User: The target is a plasmid stabilization system protein from Methanococcaceae, possibly a single domain of it.

Target sequence: MKKIRVILSPDAFDVYNYLKNNLNYKQNNSLFNAINDKVKILKSNVHYGDAISKRLIPKEYINNYGISNLFRVELPQFWRMLYTITNYGINIIVVILDILDHKKYNKKFGYKTK

The starting design is an 86-residue minibinder: MSKYKKPIIIGESDKIALIYDPKKGRVIVFQLPDEDEKLSEEEIEKAVEQIVKIAKEVGKEPPSKEEIRKLLRENKLFEVVFKEKN

Computed backbone of the complex, before any changes:
Amino acid sequence: MKKIRVILSPDAFDVYNYLKNNLNYKQNNSLFNAINDKVKILKSNVHYGDAISKRLIPKEYINNYGISNLFRVELPQFWRMLYTITNYGINIIVVILDILDHKKYNKKFGYKTK
Amino acid sequence: MSKYKKPIIIGESDKIALIYDPKKGRVIVFQLPDEDEKLSEEEIEKAVEQIVKIAKEVGKEPPSKEEIRKLLRENKLFEVVFKEKN
Repeated sequence: MKKIRVILSPDAFDVYNYLKNNLNYKQNNSLFNAINDKVKILKSNVHYGDAISKRLIPKEYINNYGISNLFRVELPQFWRMLYTITNYGINIIVVILDILDHKKYNKKFGYKTK
Repeated sequence: MSKYKKPIIIGESDKIALIYDPKKGRVIVFQLPDEDEKLSEEEIEKAVEQIVKIAKEVGKEPPSKEEIRKLLRENKLFEVVFKEKN
């Protein structure tokens, strides 16, 4: 039976850790809980997110991580969580590549969709 | 003087994953087991050895082994930041 592991890229870890250390703000607490809920879902269904067409994958993900797939999960407050699925031995690895607010998400994708 | 340019997985088991981030000189530790699963003392020592090994390989100073053990016992997701050697 295959096992699903979820890991965070360093960039995603920094966002996650910032939220974890600033839970006294209600928006951060809501985001932190939503991220944890979505990670739990991903551990049992790696295709939960919306698949992003290969043509629309920002080049920086390909250049930095060598990915061939990218998925998007919506979070509260117009945030997005971006992840890729890969194999490592007999395991399936979900790598959360970025956790982005609305502005950062649009910057990363908006210029590519024109 | 690091030979690594991008993040790499330096260790993985059923319960733990270790990622070296050369940009910030750190190891990110993932203990995302389902529910209340704990690391054994053997698993803790193996992770400590892997963290110390990568620090030596890249020429940086890790925290003490006791500090790393405490983090592993008390946290499921954290970083171990290396310092430059004098």

Where does it sit?

Advisor: The binder's strands and loops cover a target strand bearing R5, I7 and L8, and a helix bearing P10, F13, D14 and Y16. All the structures and effects here are computational predictions, judged at the interface rather than measured.

User: Each design makes swaps in the running best binder, initially the starting one. Would K6->S with E79->W disrupt binding?

Advisor: Yes, predicted binding is severely disrupted. Binder loop residue K6 grazes target N64, while E79, on the third strand, rests against target F13. The variant has no reliable placement, and neither swap can be blamed alone.

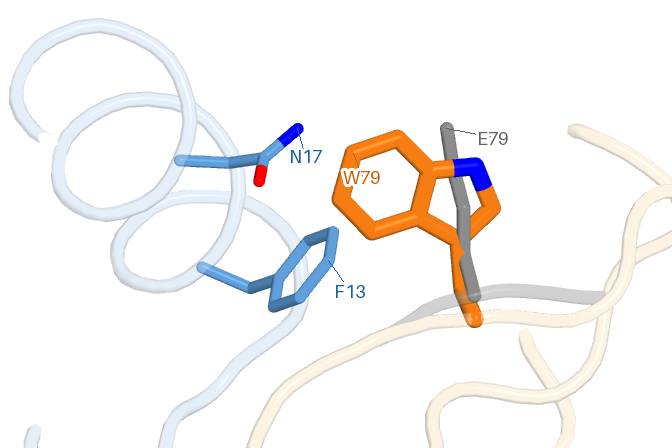
E79->W is overlaid on the earlier pose, with the old side chain gray, the new one orange, and target F13 and N17 blue. Each close-up shows one of several predicted models, with close polar atoms joined by dashes; the text follows the consensus of the predictions, so the two can differ.

User: What happens when the binder carries D34->L and F78->W?

Advisor: Binding probably deteriorates sharply. Binder loop residue D34 has no lasting target contact, and third-strand F78 only brushes target F13. Such sparse contacts don't explain why the pose becomes uncertain.

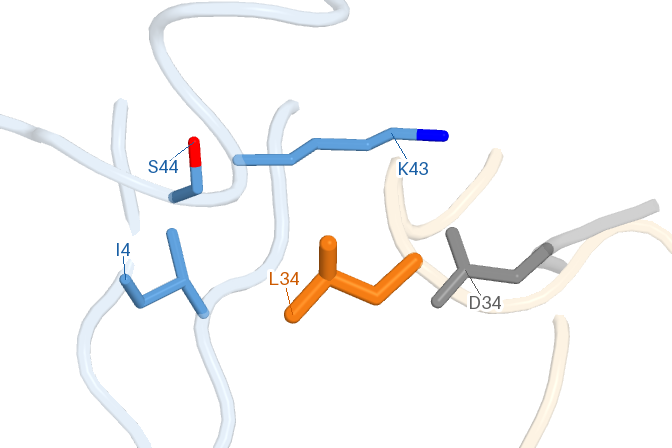
D34->L is overlaid on the earlier pose near target I4, K43 and S44.

User: Describe the change in predicted affinity from I28->F.

Advisor: Predicted affinity falls steeply. I28, on the binder's second strand, nestles against target P10 and F13. Phenylalanine yields no convincing pose, suggesting that its ring is too bulky there.

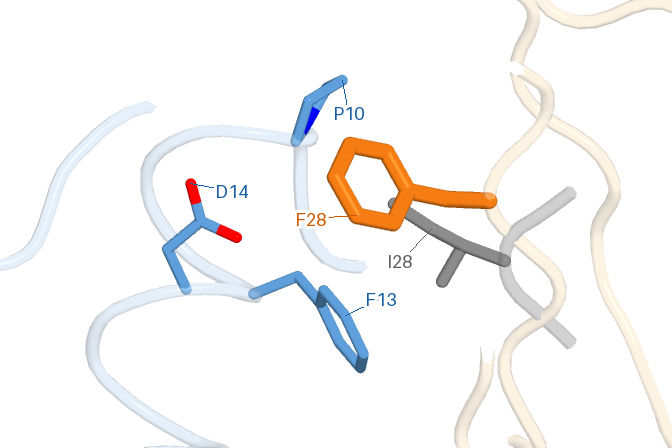
I28->F is shown with target P10, F13 and D14.

User: What would you expect from L32->D with E79->W?

Advisor: Expect much weaker binding, with no dependable pose. In the running best, binder loop residue L32 hydrogen-bonds through its backbone to target K43, and E79 touches target F13. Both designs with this tryptophan fare badly, but neither isolates it.

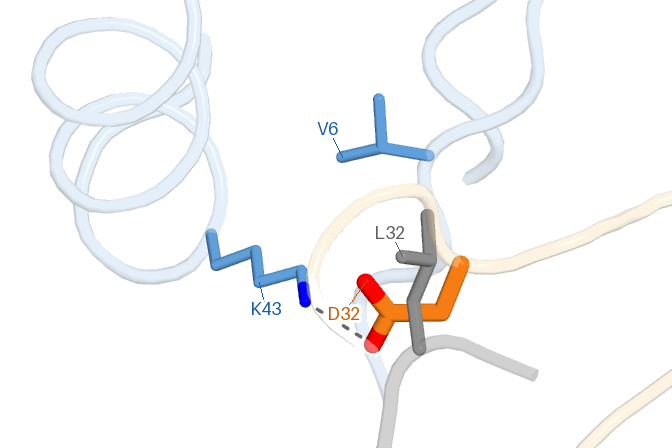
L32->D is shown with target V6 and K43.

User: If K24->Y were built, would it beat the running best?

Advisor: Probably not; it is predicted to fall short. Binder loop residue K24 forms a salt bridge with target D14. Tyrosine has no positive charge, which may be why the binder's placement becomes unclear.

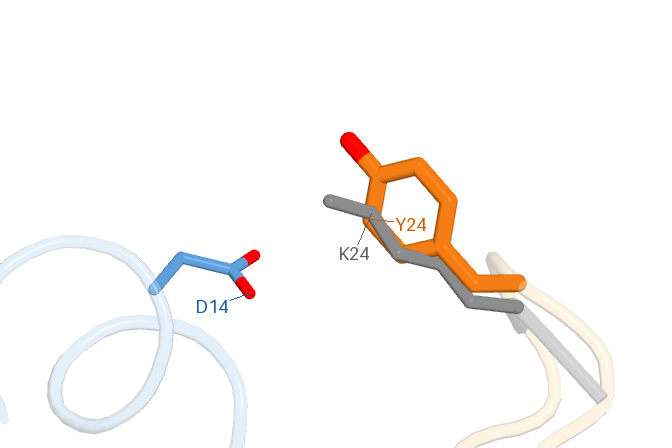
K24->Y is shown with target D14.

User: Would D21->G with R26->V disrupt binding?

Advisor: Yes, modelled binding suffers badly. On the binder's first strand, D21 touches target P10. On its second, R26 hydrogen-bonds to that proline's backbone and pairs with target D14. Valine's side chain can do neither, and glycine may loosen the strand, so either could account for the unresolved pose.

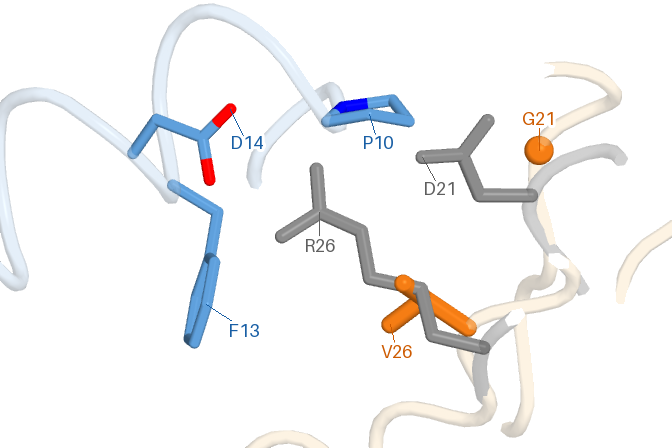
R26->V and D21->G are overlaid on the earlier pose near target P10, F13 and D14.

User: What happens with D34->Q and E79->L?

Advisor: Binding probably deteriorates greatly, and no clear pose emerges. Binder D34 has no steady partner, and leucine seems a reasonable replacement for E79 against target F13, so the contacts offer little explanation.

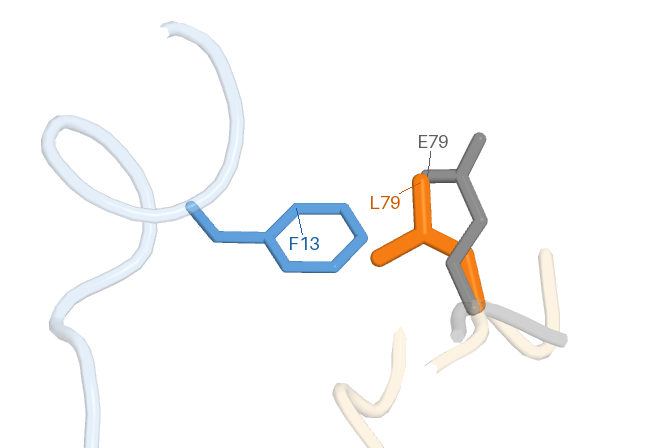
E79->L is shown with target F13.

User: How does predicted affinity change with M1->S and K6->P?

Advisor: Predicted affinity rises, making this the running best. Binder position 1 has no steady contact either way, while P6 packs against target Y65, replacing lysine's glancing contact with target N64. Proline may stiffen the loop while offering a ring to the tyrosine, though the swaps aren't separated.

The pose also shifts. Binder I19 reaches target P10 as binder P7 leaves it, binder E12 leaves target Y88, and binder D14 loses its salt bridge to target R5.

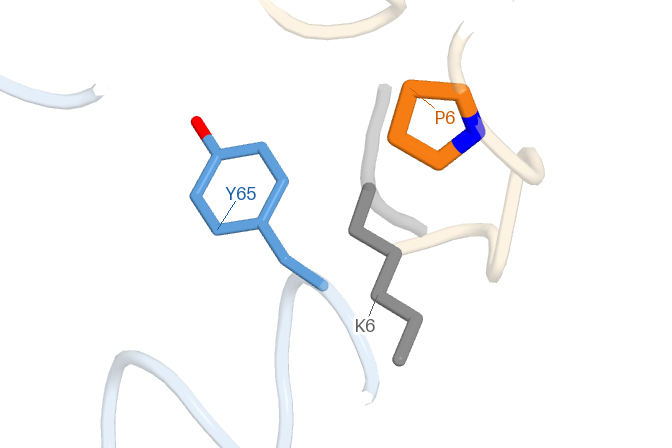
K6->P is shown by target Y65, with the old binder overlaid on the new pose.

User: What would you expect from A17->M?

Advisor: Expect roughly unchanged binding, so alanine stays. A17, on the binder's first strand, skims target I7. Methionine reaches target R5, I7 and I93, and binder E12 regains target Y88. The cost of ordering a flexible side chain may offset the extra packing.

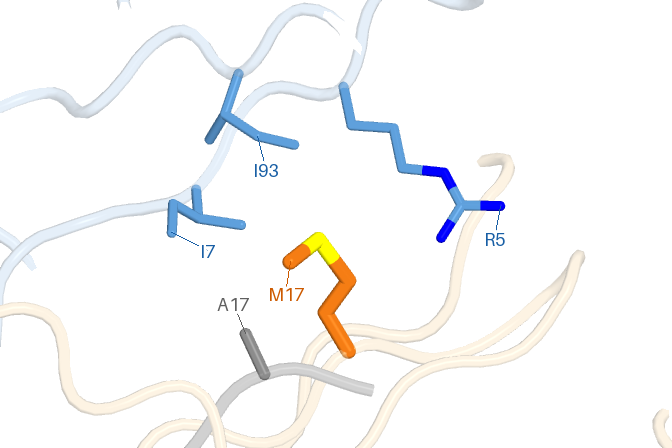
A17->M is shown with target R5, I7 and I93.

User: Would a D21->E design beat the running best?

Advisor: Probably not; it is predicted to fall far short. Binder D21 lies against target P10, and glutamate leaves no trustworthy pose. The charge is the same, so side-chain length seems to matter.

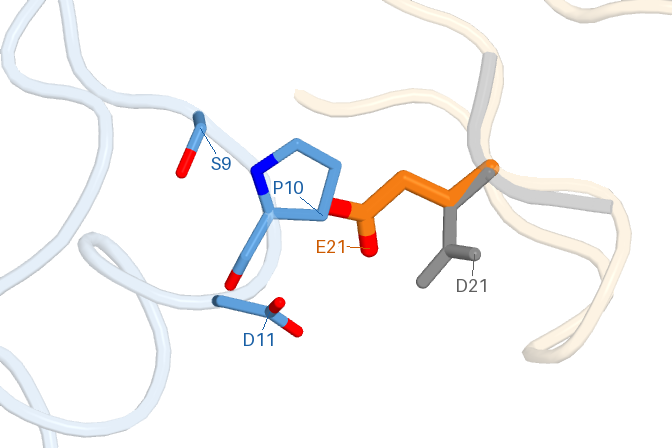
D21->E is overlaid on the earlier pose near target S9, P10 and D11.

User: Would K24->I with R26->V disrupt binding?

Advisor: Yes, the predicted disruption is large. Both binder residues form salt bridges with target D14. Their nonpolar replacements cannot balance that acid, a plausible reason the binder finds no settled position.

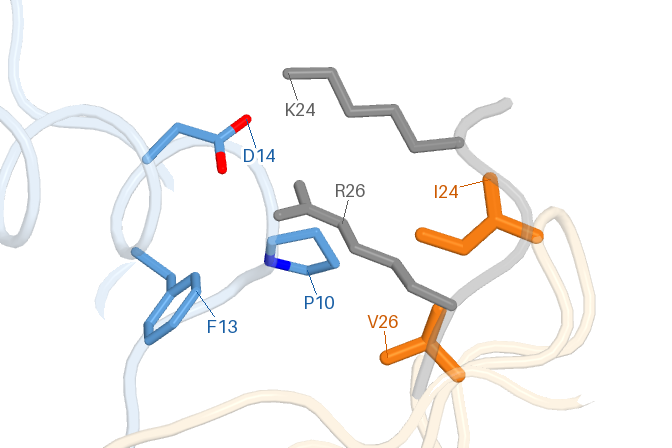
R26->V and K24->I are shown with target P10, F13 and D14.

User: What happens when the binder carries F30->N?

Advisor: Binding probably improves, and this becomes the running best. F30, on the binder's second strand, leans on target I7 and L8. Asparagine keeps the I7 contact and hydrogen-bonds to L8's backbone. A small amide may satisfy a backbone group that the ring could only cover.

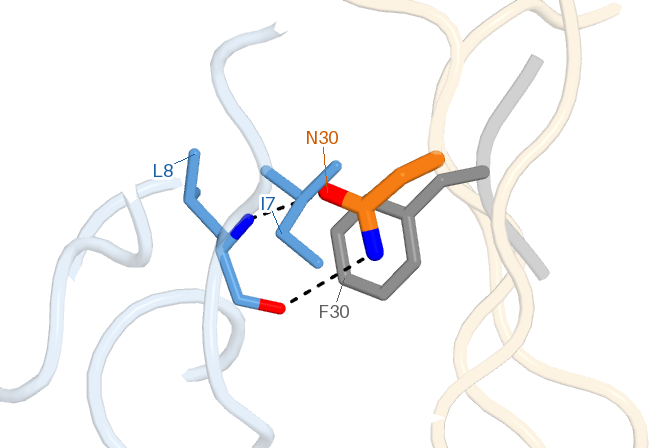
F30->N is shown with target I7 and L8.

User: Describe the change in predicted affinity from Y4->F with L77->V.

Advisor: Predicted affinity rises, and both swaps carry forward. Binder loop residue Y4 touches target Y65, whereas F4 settles among target Y65, I67, T84, V95 and L97. Losing the hydroxyl plausibly suits this largely nonpolar pocket. On the binder's third strand, V77 keeps leucine's contacts with target F13 and Y16 and adds L8, so either swap may contribute.

As the pose shifts, binder I10 replaces I9 against target Y88, and binder P7 leaves target I7.

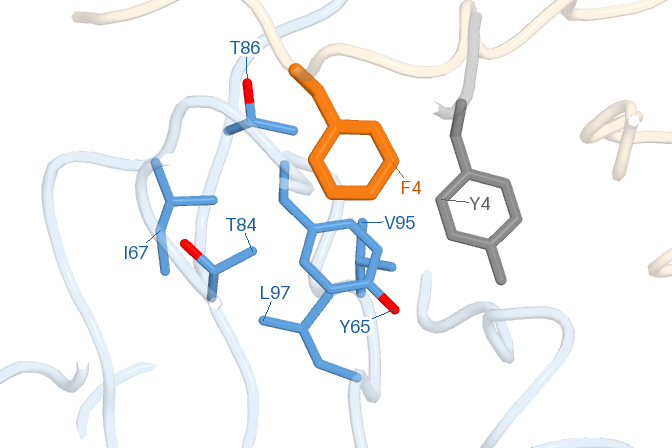
Y4->F is shown among target Y65, I67, T84, V95 and L97, with the old binder overlaid on the new pose.

User: What would you expect from R26->K with I28->M?

Advisor: Expect far weaker binding and an uncertain pose. Lysine keeps the charge but may not span target D14 and the P10 backbone as arginine does. Methionine may fit target P10 and F13 less snugly than branched isoleucine. Either could be responsible.

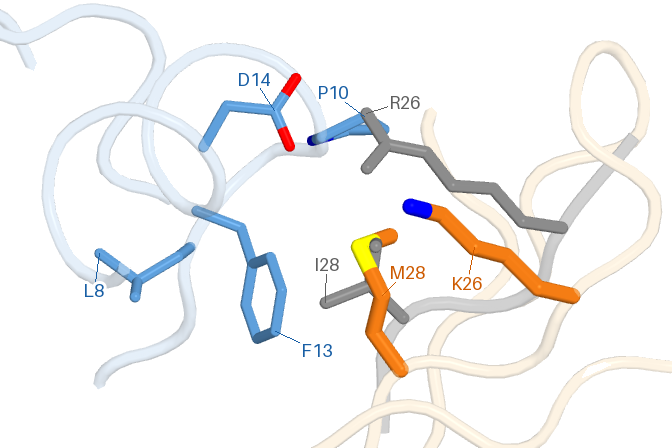
I28->M and R26->K are shown with target L8, P10, F13 and D14.

User: If I8->A with I19->V were built, would it beat the running best?

Advisor: Probably not; predicted binding is weaker. Binder loop residue I8 and first-strand I19 both touch target I7. Neither replacement does, although V19 keeps target P10. The pose moves and binder I10 leaves target Y88. The shorter side chains seem to leave this patch underpacked.

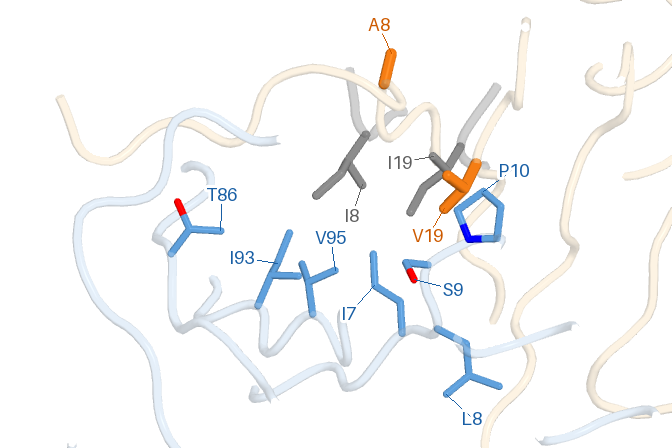
I19->V and I8->A are shown with target I7, L8, P10 and nearby residues.

User: Would K5->E with I8->A disrupt binding?

Advisor: Yes, computed binding weakens. Binder loop residue K5 lies along target Y65 and G66, with a backbone-to-backbone hydrogen bond to Y65. Neither E5 nor A8 holds a steady contact, and in the shifted pose binder F4 loses target V95. I8->A again accompanies a decline, but it isn't isolated.

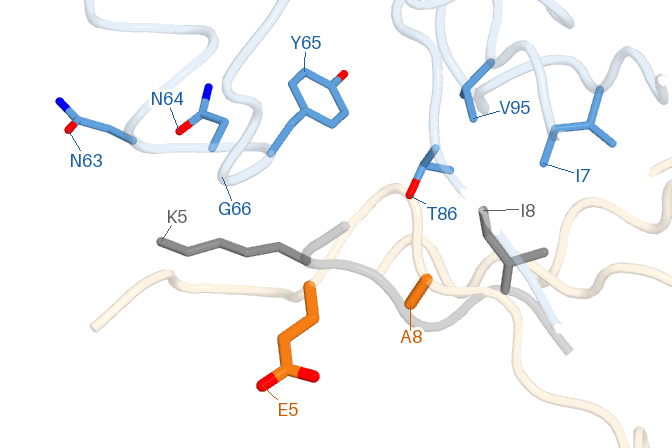
K5->E and I8->A are shown with target I7, Y65, G66 and nearby residues.

User: What happens with F4->Y and D21->Y?

Advisor: Binding probably deteriorates drastically, with no credible pose. Binder position 4 regains a hydroxyl that may not suit the pocket around target V95 and L97, while a large ring at binder position 21 may crowd target P10.

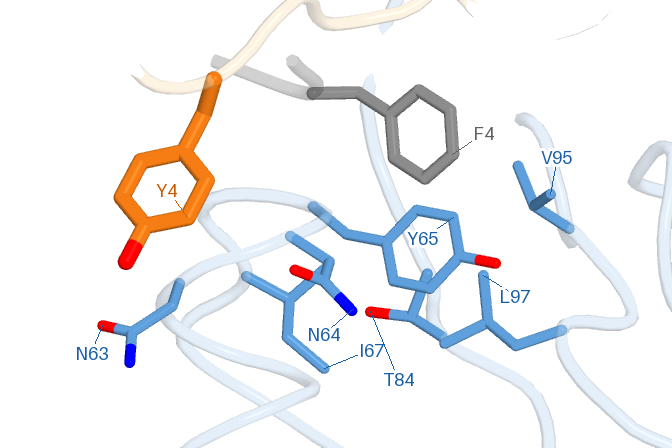
F4->Y is overlaid on the earlier pose among target Y65, I67, T84, V95 and L97.

User: How does predicted affinity change with L32->I and F78->I?

Advisor: Predicted affinity falls. Binder position 32 still rests on target R5, and position 78 still grazes target F13. However, binder D34 loses a salt bridge it makes with target K43 in the running best, so the effect may be indirect.

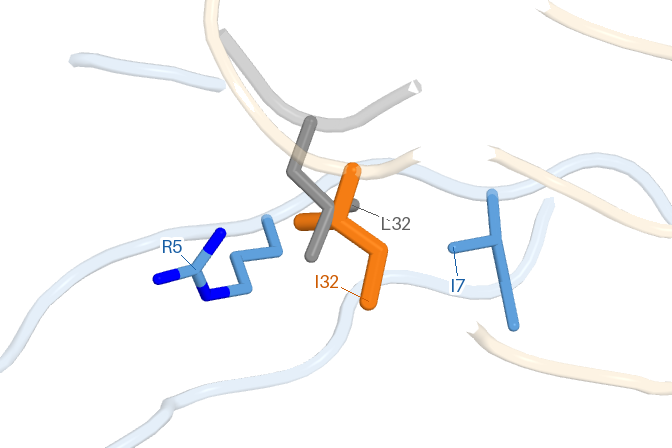
L32->I is shown with target R5 and I7.

User: What would you expect from R26->M?

Advisor: Expect much weaker binding, with no reliable placement. Methionine is long, but lacks arginine's charge for target D14 and its hydrogen-bond donors for the target P10 backbone. This lone swap suggests that arginine's polar tip matters.

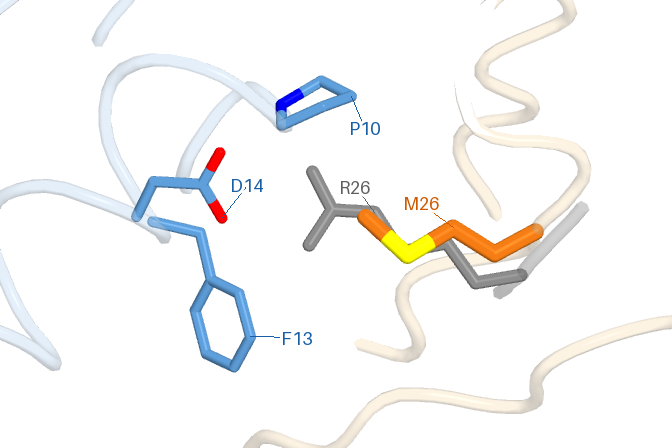
R26->M is shown with target P10, F13 and D14.

User: Which design is best overall?

Advisor: The one carrying M1->S, Y4->F, K6->P, F30->N and L77->V. Its interface is confidently modelled, and it is predicted to bind far better than the start.

Final sequence: SSKFKPPIIIGESDKIALIYDPKKGRVIVNQLPDEDEKLSEEEIEKAVEQIVKIAKEVGKEPPSKEEIRKLLRENKVFEVVFKEKN

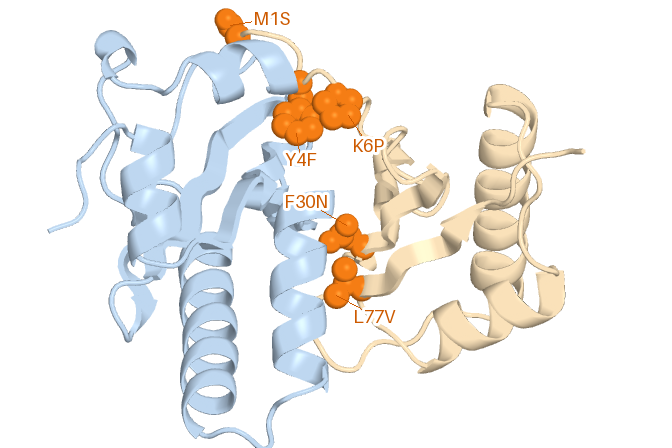
The final complex shows the target in pale blue and the binder in pale orange, with side chains that differ from the start as orange spheres.

User: What does this target want from a binder?

Advisor: At the target's helix, the predictions favor positive binder residues K24 and especially R26 facing target D14, short D21 beside target P10, and branched I28 against target P10 and F13. Along the target's strand, they favor binder N30 bonding to the backbone of target L8, with nonpolar I8 and I19 covering target I7.

They also favor binder F4 in the pocket by target Y65, with K5 and P6 in the same loop, and V77 against target L8, F13 and Y16. Support for these, as for binder I8 and I19, comes only from paired swaps.

The predictions argue against removing the binder's positive charges at 24 and 26, lengthening D21, placing an aromatic ring at 28, or trimming the side chains that cover target I7.